Mutating a minibinder against an SRPBCC family protein

Target, an SRPBCC family protein from Ornithinimicrobium: MPRAAFSFQLTLAAPPDVVWERLWDLDRHTAAVPLTTVAGGPLGAGARFTGRTGLGPLGFDDDMVVREWDPPRRAVVDKVGKVLRGAVTVTLRPTTEGTLVRWHQTYGAALVPDRLAALARPAVRTAYLLAVRRITGA

Starting binder, 77 residues: SDEIIEELVKIAIKLVKKNGGDTEMAIALLMMGSFVIAVLESDDDDDDDDDESDEKIMEKMEKAFKKMIKALAKYLS

Predicted structure:
């Protein structure tokens, strides 16, 4: 497990079921993340999906497996490809005005020391925060 | 600068070759490098537009990554 990590929270004016459906709609991920296509079958425990980032033939795959799936409350996704490392833990809680999303992620990459990965934390956190905002409508 | 981008690409290729990796691994290292560059450029920037700073970081990351991939393509050709 890589040691570098970040967290963020978002509040949305939609109920948890709606937010969950948006969050796990992989076409929304493709639309939200530059230079990246995300594809896979229906999600659930043990499901696999892949993001590919790059320009034309020059890219890398981010292979993921769903470890925990408790809609609309909680999911845990592991990165299982050869390059990107880490895990994502997402929880959704109902609020009086909608939904609170909590996102926690450990991250790293092959050949990258954890100290160097930690230097990138503000940028990696911002990239994921913006993507999740775009995906959920926040 | 473009000179730093080219040097980082050369370093990434050498590191990956030394460790038995492939082009895909090199590209992922360049992505991490683009994140580091974006952080370093943001720390030196005193613009005061806090509402837009996240979008600026994303633009810097994307720009740096595209330049690195183009430099890699040139190096491989």
């Amino acid at each position: 497990m890589p040691r570098a990590a970040f967290s963020f929270q978002l509040t949305l004016a939609a109920p948890p079921d709606v937010v969950w459906e948006r969050l796990w709609d992989l076409d929304r991920h493709t639309a939200a993340v530059p230079l990246t296509t995300v594809a896979g079958g229906p999600l659930g425990a043990g499901a696999r999906f892949t993001g590919r980032t790059g320009l034309g033939p020059l890219g890398f795959d981010d292979d993921m497996v769903v470890r925990e799936w408790d809609p609309p409350r909680r999911a845990v996704v592991d990165k299982v490809g050869k390059v990107l490392r880490g895990a994502v833990t997402v929880t959704l809680r109902p609020t009086t005005e909608g939904t609170l999303v909590r996102w926690h992620q450990t991250y790293g990459a092959a050949l990258v020391p954890d100290r160097l990965a930690a230097l990138a934390r503000p940028a990696v956190r911002t990239a994921y925060l913006l993507a999740v905002r775009r995906i959920t409508g926040a | 600068s473009d000179e730093i981008i080219e040097e980082l690409v050369k370093i990434a290729i050498k590191l990956v070759k030394k460790n038995g990796g492939d082009t895909e691994m090199a590209i992922a290292l360049l992505m991490m490098g683009s994140f580091v560059i974006a952080v370093l450029e943001s720390d030196d920037d005193d613009d005061d537009d806090d509402d837009e700073s996240d979008e600026k970081i994303m633009e810097k990351m994307e720009k740096a990554f595209k330049k690195m991939i183009k430099a890699l393509a040139k190096y491989l050709s």

The site is largely hydrophobic. Binder helix 2 lies across target Leu58, Phe60, Val83 and the helical stretch from Ala120 to Val124. Binder helix 3 reaches target Pro34, Leu35, Leu55 and the stretch from Thr126 to Arg134. Every structure and binding outcome here comes from computation rather than experiment. Mutations are always in the binder, and each candidate is compared with the current lead, initially the starting design.

1. What do Glu24→Lys and Met32→Gln do? Glu24 touches target Phe60 and forms a salt bridge with Lys82, but sits near the like-charged Asp61, whose backbone it hydrogen-bonds. Met32 grazes target Ala109, Ala117 and Ala120. Predicted binding is essentially unchanged. Lys24 keeps only target Phe60, while Gln32 meets Ala109. Losing the repulsion may offset losing the polar bonds.

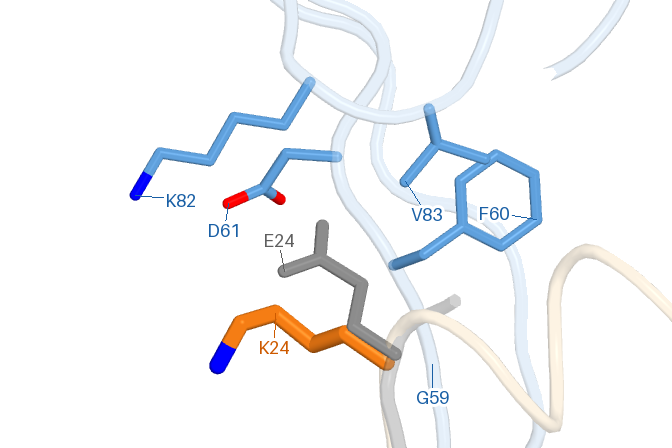
Glu24→Lys near target Phe60, Asp61 and Lys82, with the old side chain gray, the new one orange and target residues blue. The close-ups each come from a single predicted structure, whose polar contacts are dashed; the text goes by what most predictions agree on, which may be fewer bonds.

2. How do Ile27→Arg, Ala28→Arg and Ala73→Tyr fare? Ile27 covers target Leu58, Gly59 and Phe60, Ala28 meets Phe60 and Val83, and Ala73 brushes Leu58. The candidate ranks far lower, and no reliable binding arrangement emerges. Two long, charged side chains probably suit this hydrophobic patch poorly, though the tyrosine may contribute.

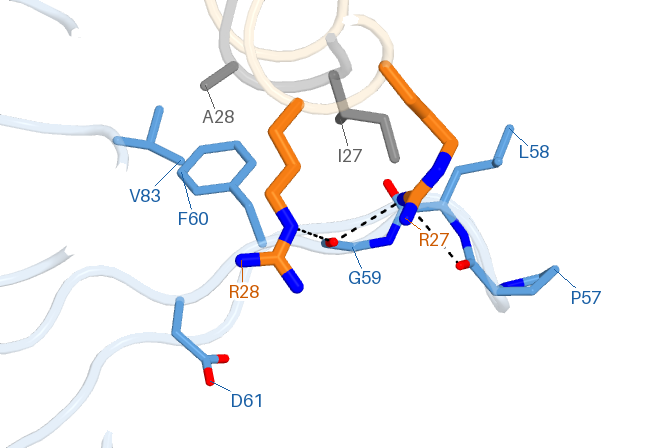
Ile27→Arg and Ala28→Arg beside target Leu58, Phe60 and Val83.

3. What follows from Val39→Thr and Asp54→Glu? Val39 rests against target Ala120, Pro122 and Ala123, and Asp54 against Thr126. The prediction is about level. Thr39 makes only faint contact, while the longer Glu54 adds target Leu129 and a salt bridge with Arg133. The loss and gain may cancel.

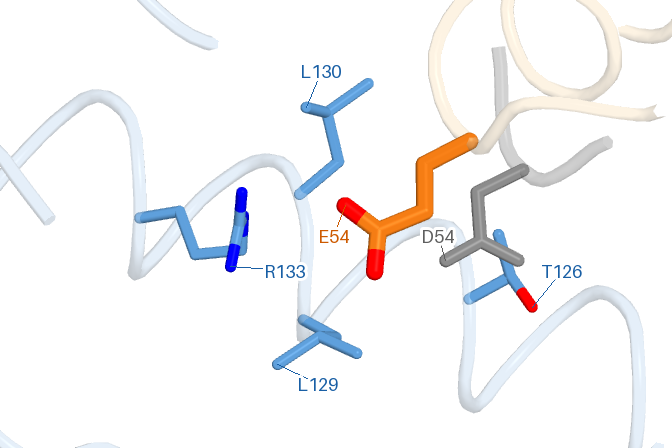
Asp54→Glu with target Thr126, Leu129 and Arg133.

4. What about Leu15→Met, Val16→Thr and Ala73→Asp? The first two positions, in helix 1, skim target Leu111, and Ala73 skims Leu58. The ranking hardly moves. Met15 and Asp73 make fuller contact with those same partners, while Thr16 stays marginal. These positions seem peripheral enough to tolerate such changes.

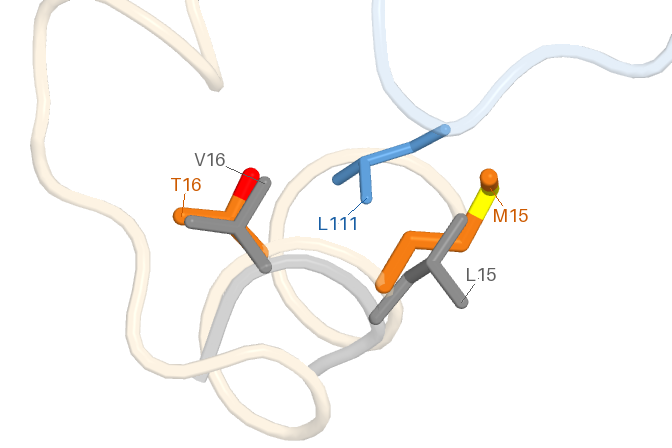
Leu15→Met and Val16→Thr near target Leu111.

5. Where do Glu24→Ser and Ile27→Val leave the design? Glu24 lies among target Phe60, Asp61 and Lys82, and Ile27 spans Leu58 to Phe60. The pair is predicted to improve binding and becomes the current lead. Ser24 retains only target Phe60, and Val27 keeps all three partners. Binder Thr23, Met25 and Phe35 gain target Leu58, Lys82 and Ala127, respectively, though a few contacts elsewhere lapse. Smaller side chains may let helix 2 settle better, but neither mutation is tested alone.

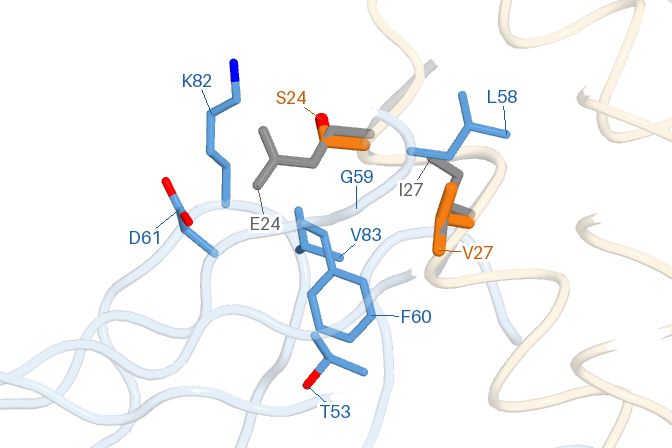
Glu24→Ser and Ile27→Val against target Leu58, Gly59, Phe60 and Asp61.

6. What happens with Met31→Asn and Phe65→Leu? Met31 touches target Phe60 and Leu84, and Phe65 touches Leu35. This candidate comes out far behind in the prediction. The binder shifts, and Asn31 only grazes target Thr53 and Phe60, although Leu65 keeps Leu35. Binder Phe35 loses target Ala123 and Val124. Shrinking both hydrophobic side chains together may remove too much support.

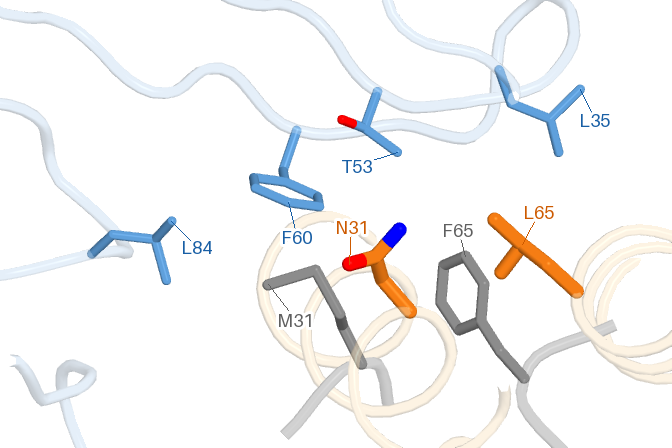
Met31→Asn and Phe65→Leu among target Leu35, Thr53, Phe60 and Leu84.

7. How do Ser24→Trp, Asp51→Ser and Leu72→Ile compare? Ser24 meets target Phe60, Asp51 forms a salt bridge with Arg133, and Leu72 meets Leu58. The result is markedly inferior by the score. Trp24 adds target Val83 and Ala110, both of which binder Met25 loses, suggesting crowding. Ile72 keeps its partner. Ser51 loses the salt bridge, but binder Asp54 takes it over.

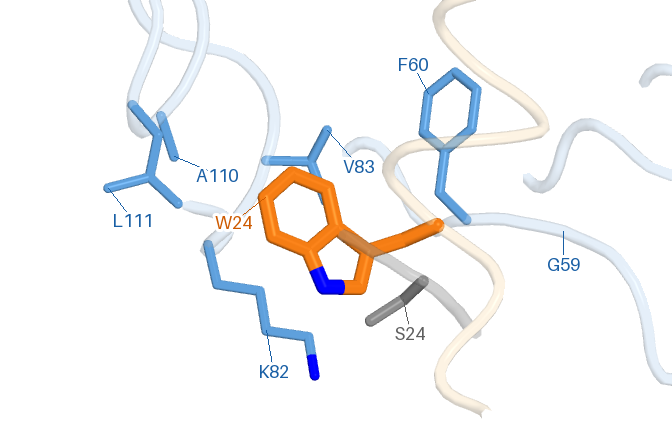
Ser24→Trp near target Phe60, Val83 and Ala110.

8. What comes of Asp22→Glu, Ser24→Val and Met25→Ile? Asp22 brushes target Lys82, Ser24 touches Phe60, and Met25 reaches Lys82, Val83, Ala110 and Leu111. Together they are predicted to impair binding severely. Glu22 has no stable partner, Val24 adds target Val83, and Ile25 keeps only Leu111. Two neighboring β-branched residues may fit poorly where a small residue and a flexible one sat.

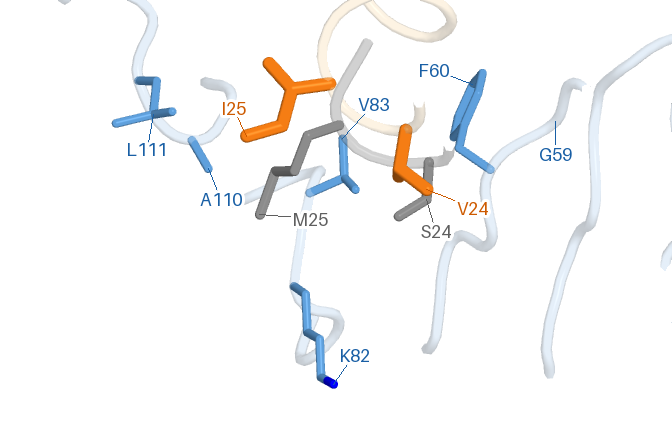
Ser24→Val and Met25→Ile near target Phe60, Val83, Ala110 and Leu111.

9. What is the effect of Met31→Asp and Asp49→Glu? Met31 contacts target Phe60 and Leu84, while Asp49, in a loop, has no lasting partner. The candidate roughly ties the current lead. Asp31 keeps target Phe60, Glu49 stays free, and the binder shifts, trading contacts along helix 2. Methionine thus seems dispensable at 31, which casts suspicion on Phe65→Leu, or the combination, in candidate 6.

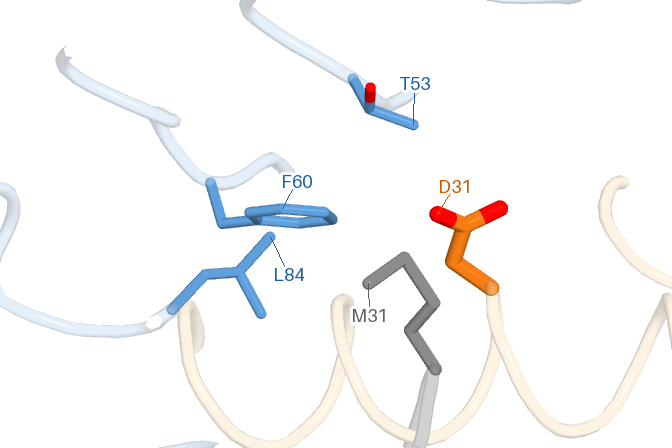
Met31→Asp with target Thr53, Phe60 and Leu84.

10. How does the design respond to Phe35→Asp and Ile69→Glu? Phe35 covers target Ala123, Val124 and Ala127, and Ile69 sits against Leu55 and Leu58. It ranks lower. Asp35 loses target Val124. Glu69 keeps both leucines, adds target Gly54 and hydrogen-bonds to the Leu55 backbone. That bond probably cannot repay the cost of placing two carboxylates against nonpolar surfaces.

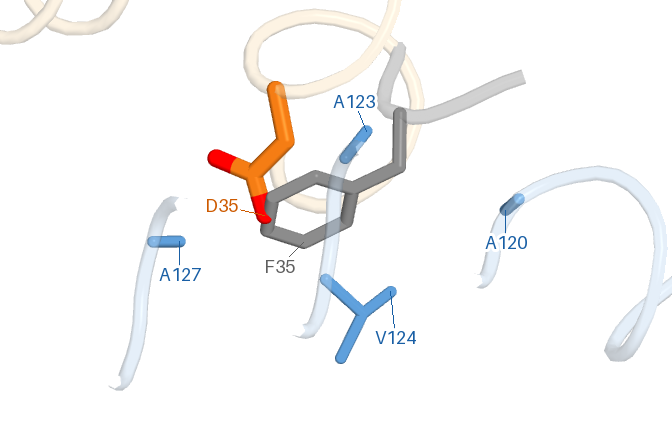
Phe35→Asp facing target Ala123, Val124 and Ala127.

11. And Thr23→Val with Phe35→His? Thr23 touches target Leu58, and Phe35 lies over Ala123, Val124 and Ala127. Predicted binding stays about the same. Val23 keeps its partner, and His35 keeps both alanines while binder Met32 picks up target Val124. A largely uncharged ring appears to be an adequate substitute.

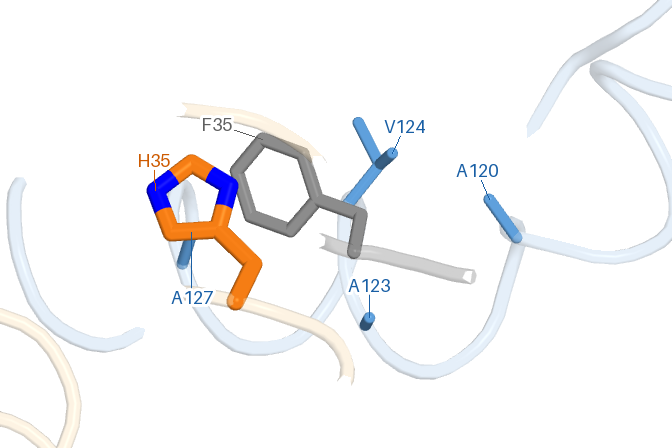
Phe35→His facing target Ala123, Val124 and Ala127.

12. What do Leu15→Glu, Thr23→Met and Asp49→Glu bring? In the current lead, Leu15 meets target Leu111, Thr23 meets Leu58, and Asp49 has no steady partner. The score shows no clear difference. Glu15 still touches target Leu111, Met23 extends to Pro57, and Glu49 remains free. These edge positions probably contribute little.

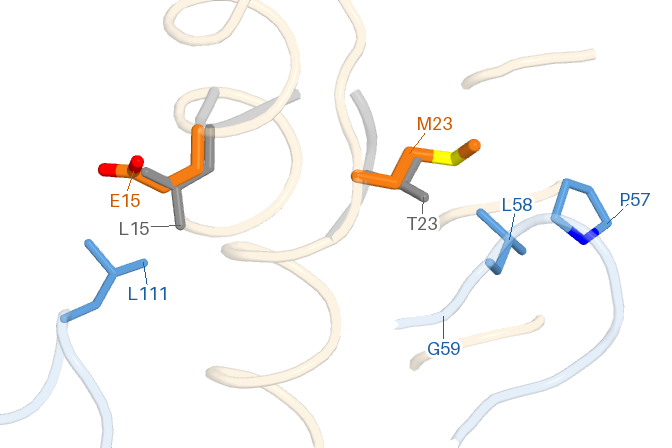
Leu15→Glu and Thr23→Met near target Leu111, Pro57 and Leu58.

13. How do Asn19→Leu, Met31→Asn and Val39→Tyr perform? Asn19 now has no stable target contact, Met31 touches target Phe60 and Leu84, and Val39 touches Ala120, Pro122 and Ala123. The candidate comes out ahead in the prediction and becomes the current lead. Leu19 reaches target Leu111, Asn31 keeps Phe60, and Tyr39 lies against Pro122 and Ala123. Binder Asp54 gains a salt bridge with target Arg133. The added leucine contact and a ring against proline are plausible benefits, but the credit cannot be divided.

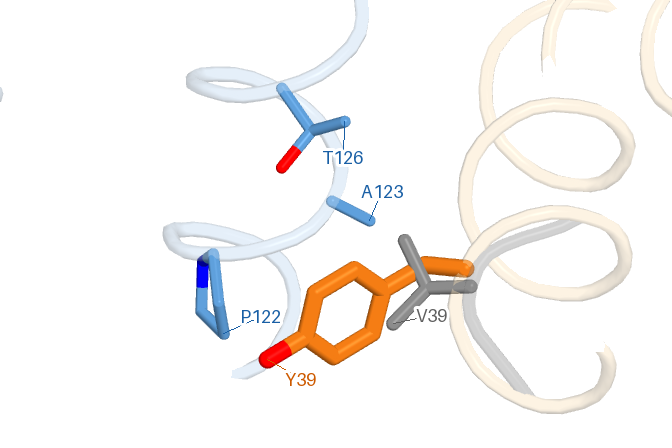
Val39→Tyr near target Pro122, Ala123 and Thr126, with the old binder laid onto the new pose.

14. What results from Asp54→Glu, Glu55→Met and Leu72→Arg? Asp54 touches target Leu130 and pairs with Arg133, Glu55 pairs with Arg134, and Leu72 contacts Leu58. The ranking drops sharply. Glu54 keeps its salt bridge, but Met55 cannot form one, and Arg72 only skims target Leu58. Since Glu54 is tolerated in candidate 3, the lost charge pair and weakened hydrophobic contact are likelier causes.

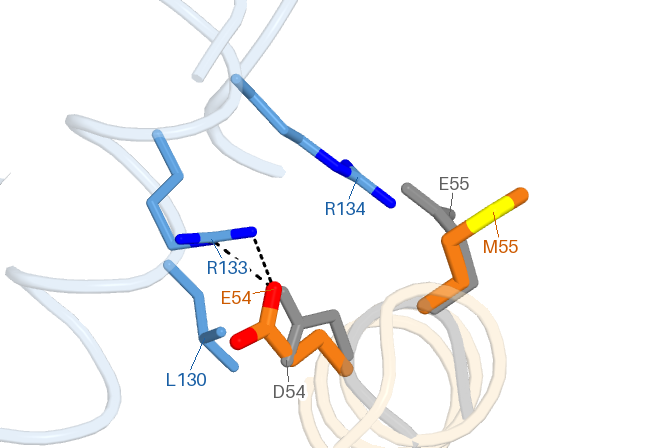
Asp54→Glu and Glu55→Met with target Leu130, Arg133 and Arg134.

15. Where do Leu29→Met, Phe35→Ile and Asp45→Glu land? Only Phe35 has steady contacts, with target Ala123, Val124 and Ala127. The prediction changes little. Ile35 keeps the two alanines, and the other new residues stay clear of the target. Position 35 apparently does not require a ring.

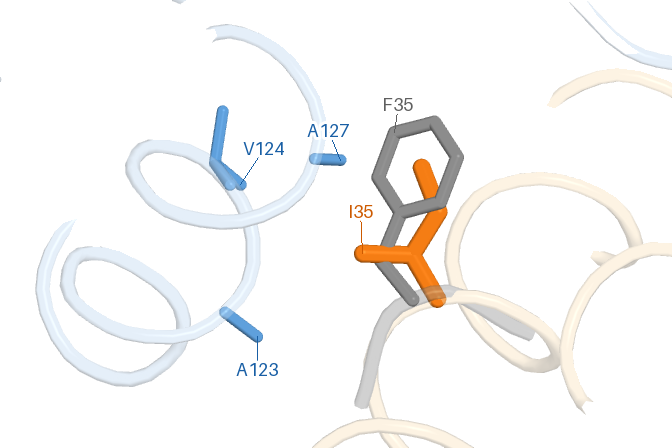
Phe35→Ile facing target Ala123, Val124 and Ala127.

16. What do Met25→Glu and Ala28→Gly change? Met25 contacts target Val83 and Ala110, and Ala28 contacts Phe60. The candidate ranks about even with the current lead. Glu25 touches target Val83 and Leu111, while Gly28 grazes Phe60 and Val83. Glutamate's flexible stem may stand in for methionine more readily than branched isoleucine does.

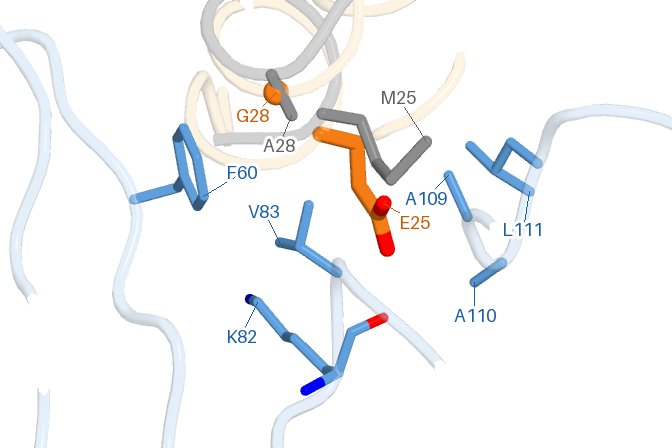
Met25→Glu and Ala28→Gly near target Phe60, Val83, Ala110 and Leu111.

The best design is candidate 13, which carries Glu24→Ser, Ile27→Val, Asn19→Leu, Met31→Asn and Val39→Tyr. It ranks far above the start, and its interface is predicted with confidence.

Final binder: SDEIIEELVKIAIKLVKKLGGDTSMAVALLNMGSFVIAYLESDDDDDDDDDESDEKIMEKMEKAFKKMIKALAKYLS

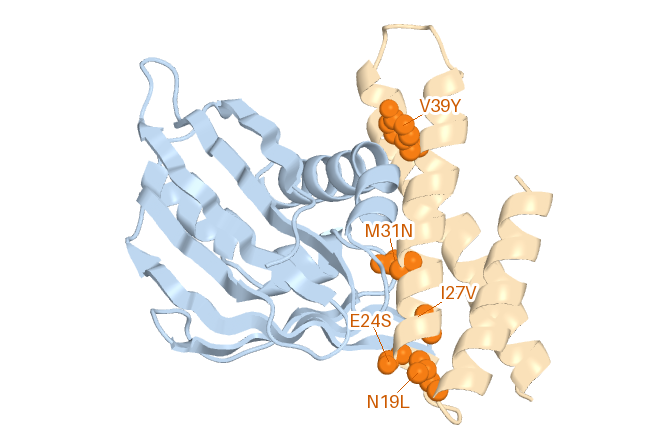
The whole final complex, with the target pale blue, the binder pale orange and side chains that differ from the start as orange spheres.

What does this target want from a binder? Because mutations come in groups, each preference is an inference. Against target Leu58, Phe60 and Val83, the predictions favor compact binder residues, namely Ser24, Val27 and Ala28, with an unbranched side chain at 25. Binder position 31 can be polar.

Along the target helix from Pro122 to Ala127, they favor binder Tyr39 and an uncharged, fairly bulky residue at 35. They also favor hydrophobic contacts from binder Leu19 to target Leu111, and from binder Phe65, Ile69 and Leu72 to target Leu35, Leu55 and Leu58. Acidic binder residues at 54 and 55 complement target Arg133 and Arg134.

The combinations to avoid, by these predictions, put arginines at binder 27 and 28, tryptophan or valine at 24, or acids at both 35 and 69. Shrinking Phe65, replacing Leu72 and removing the charge at 55 also accompany large predicted losses.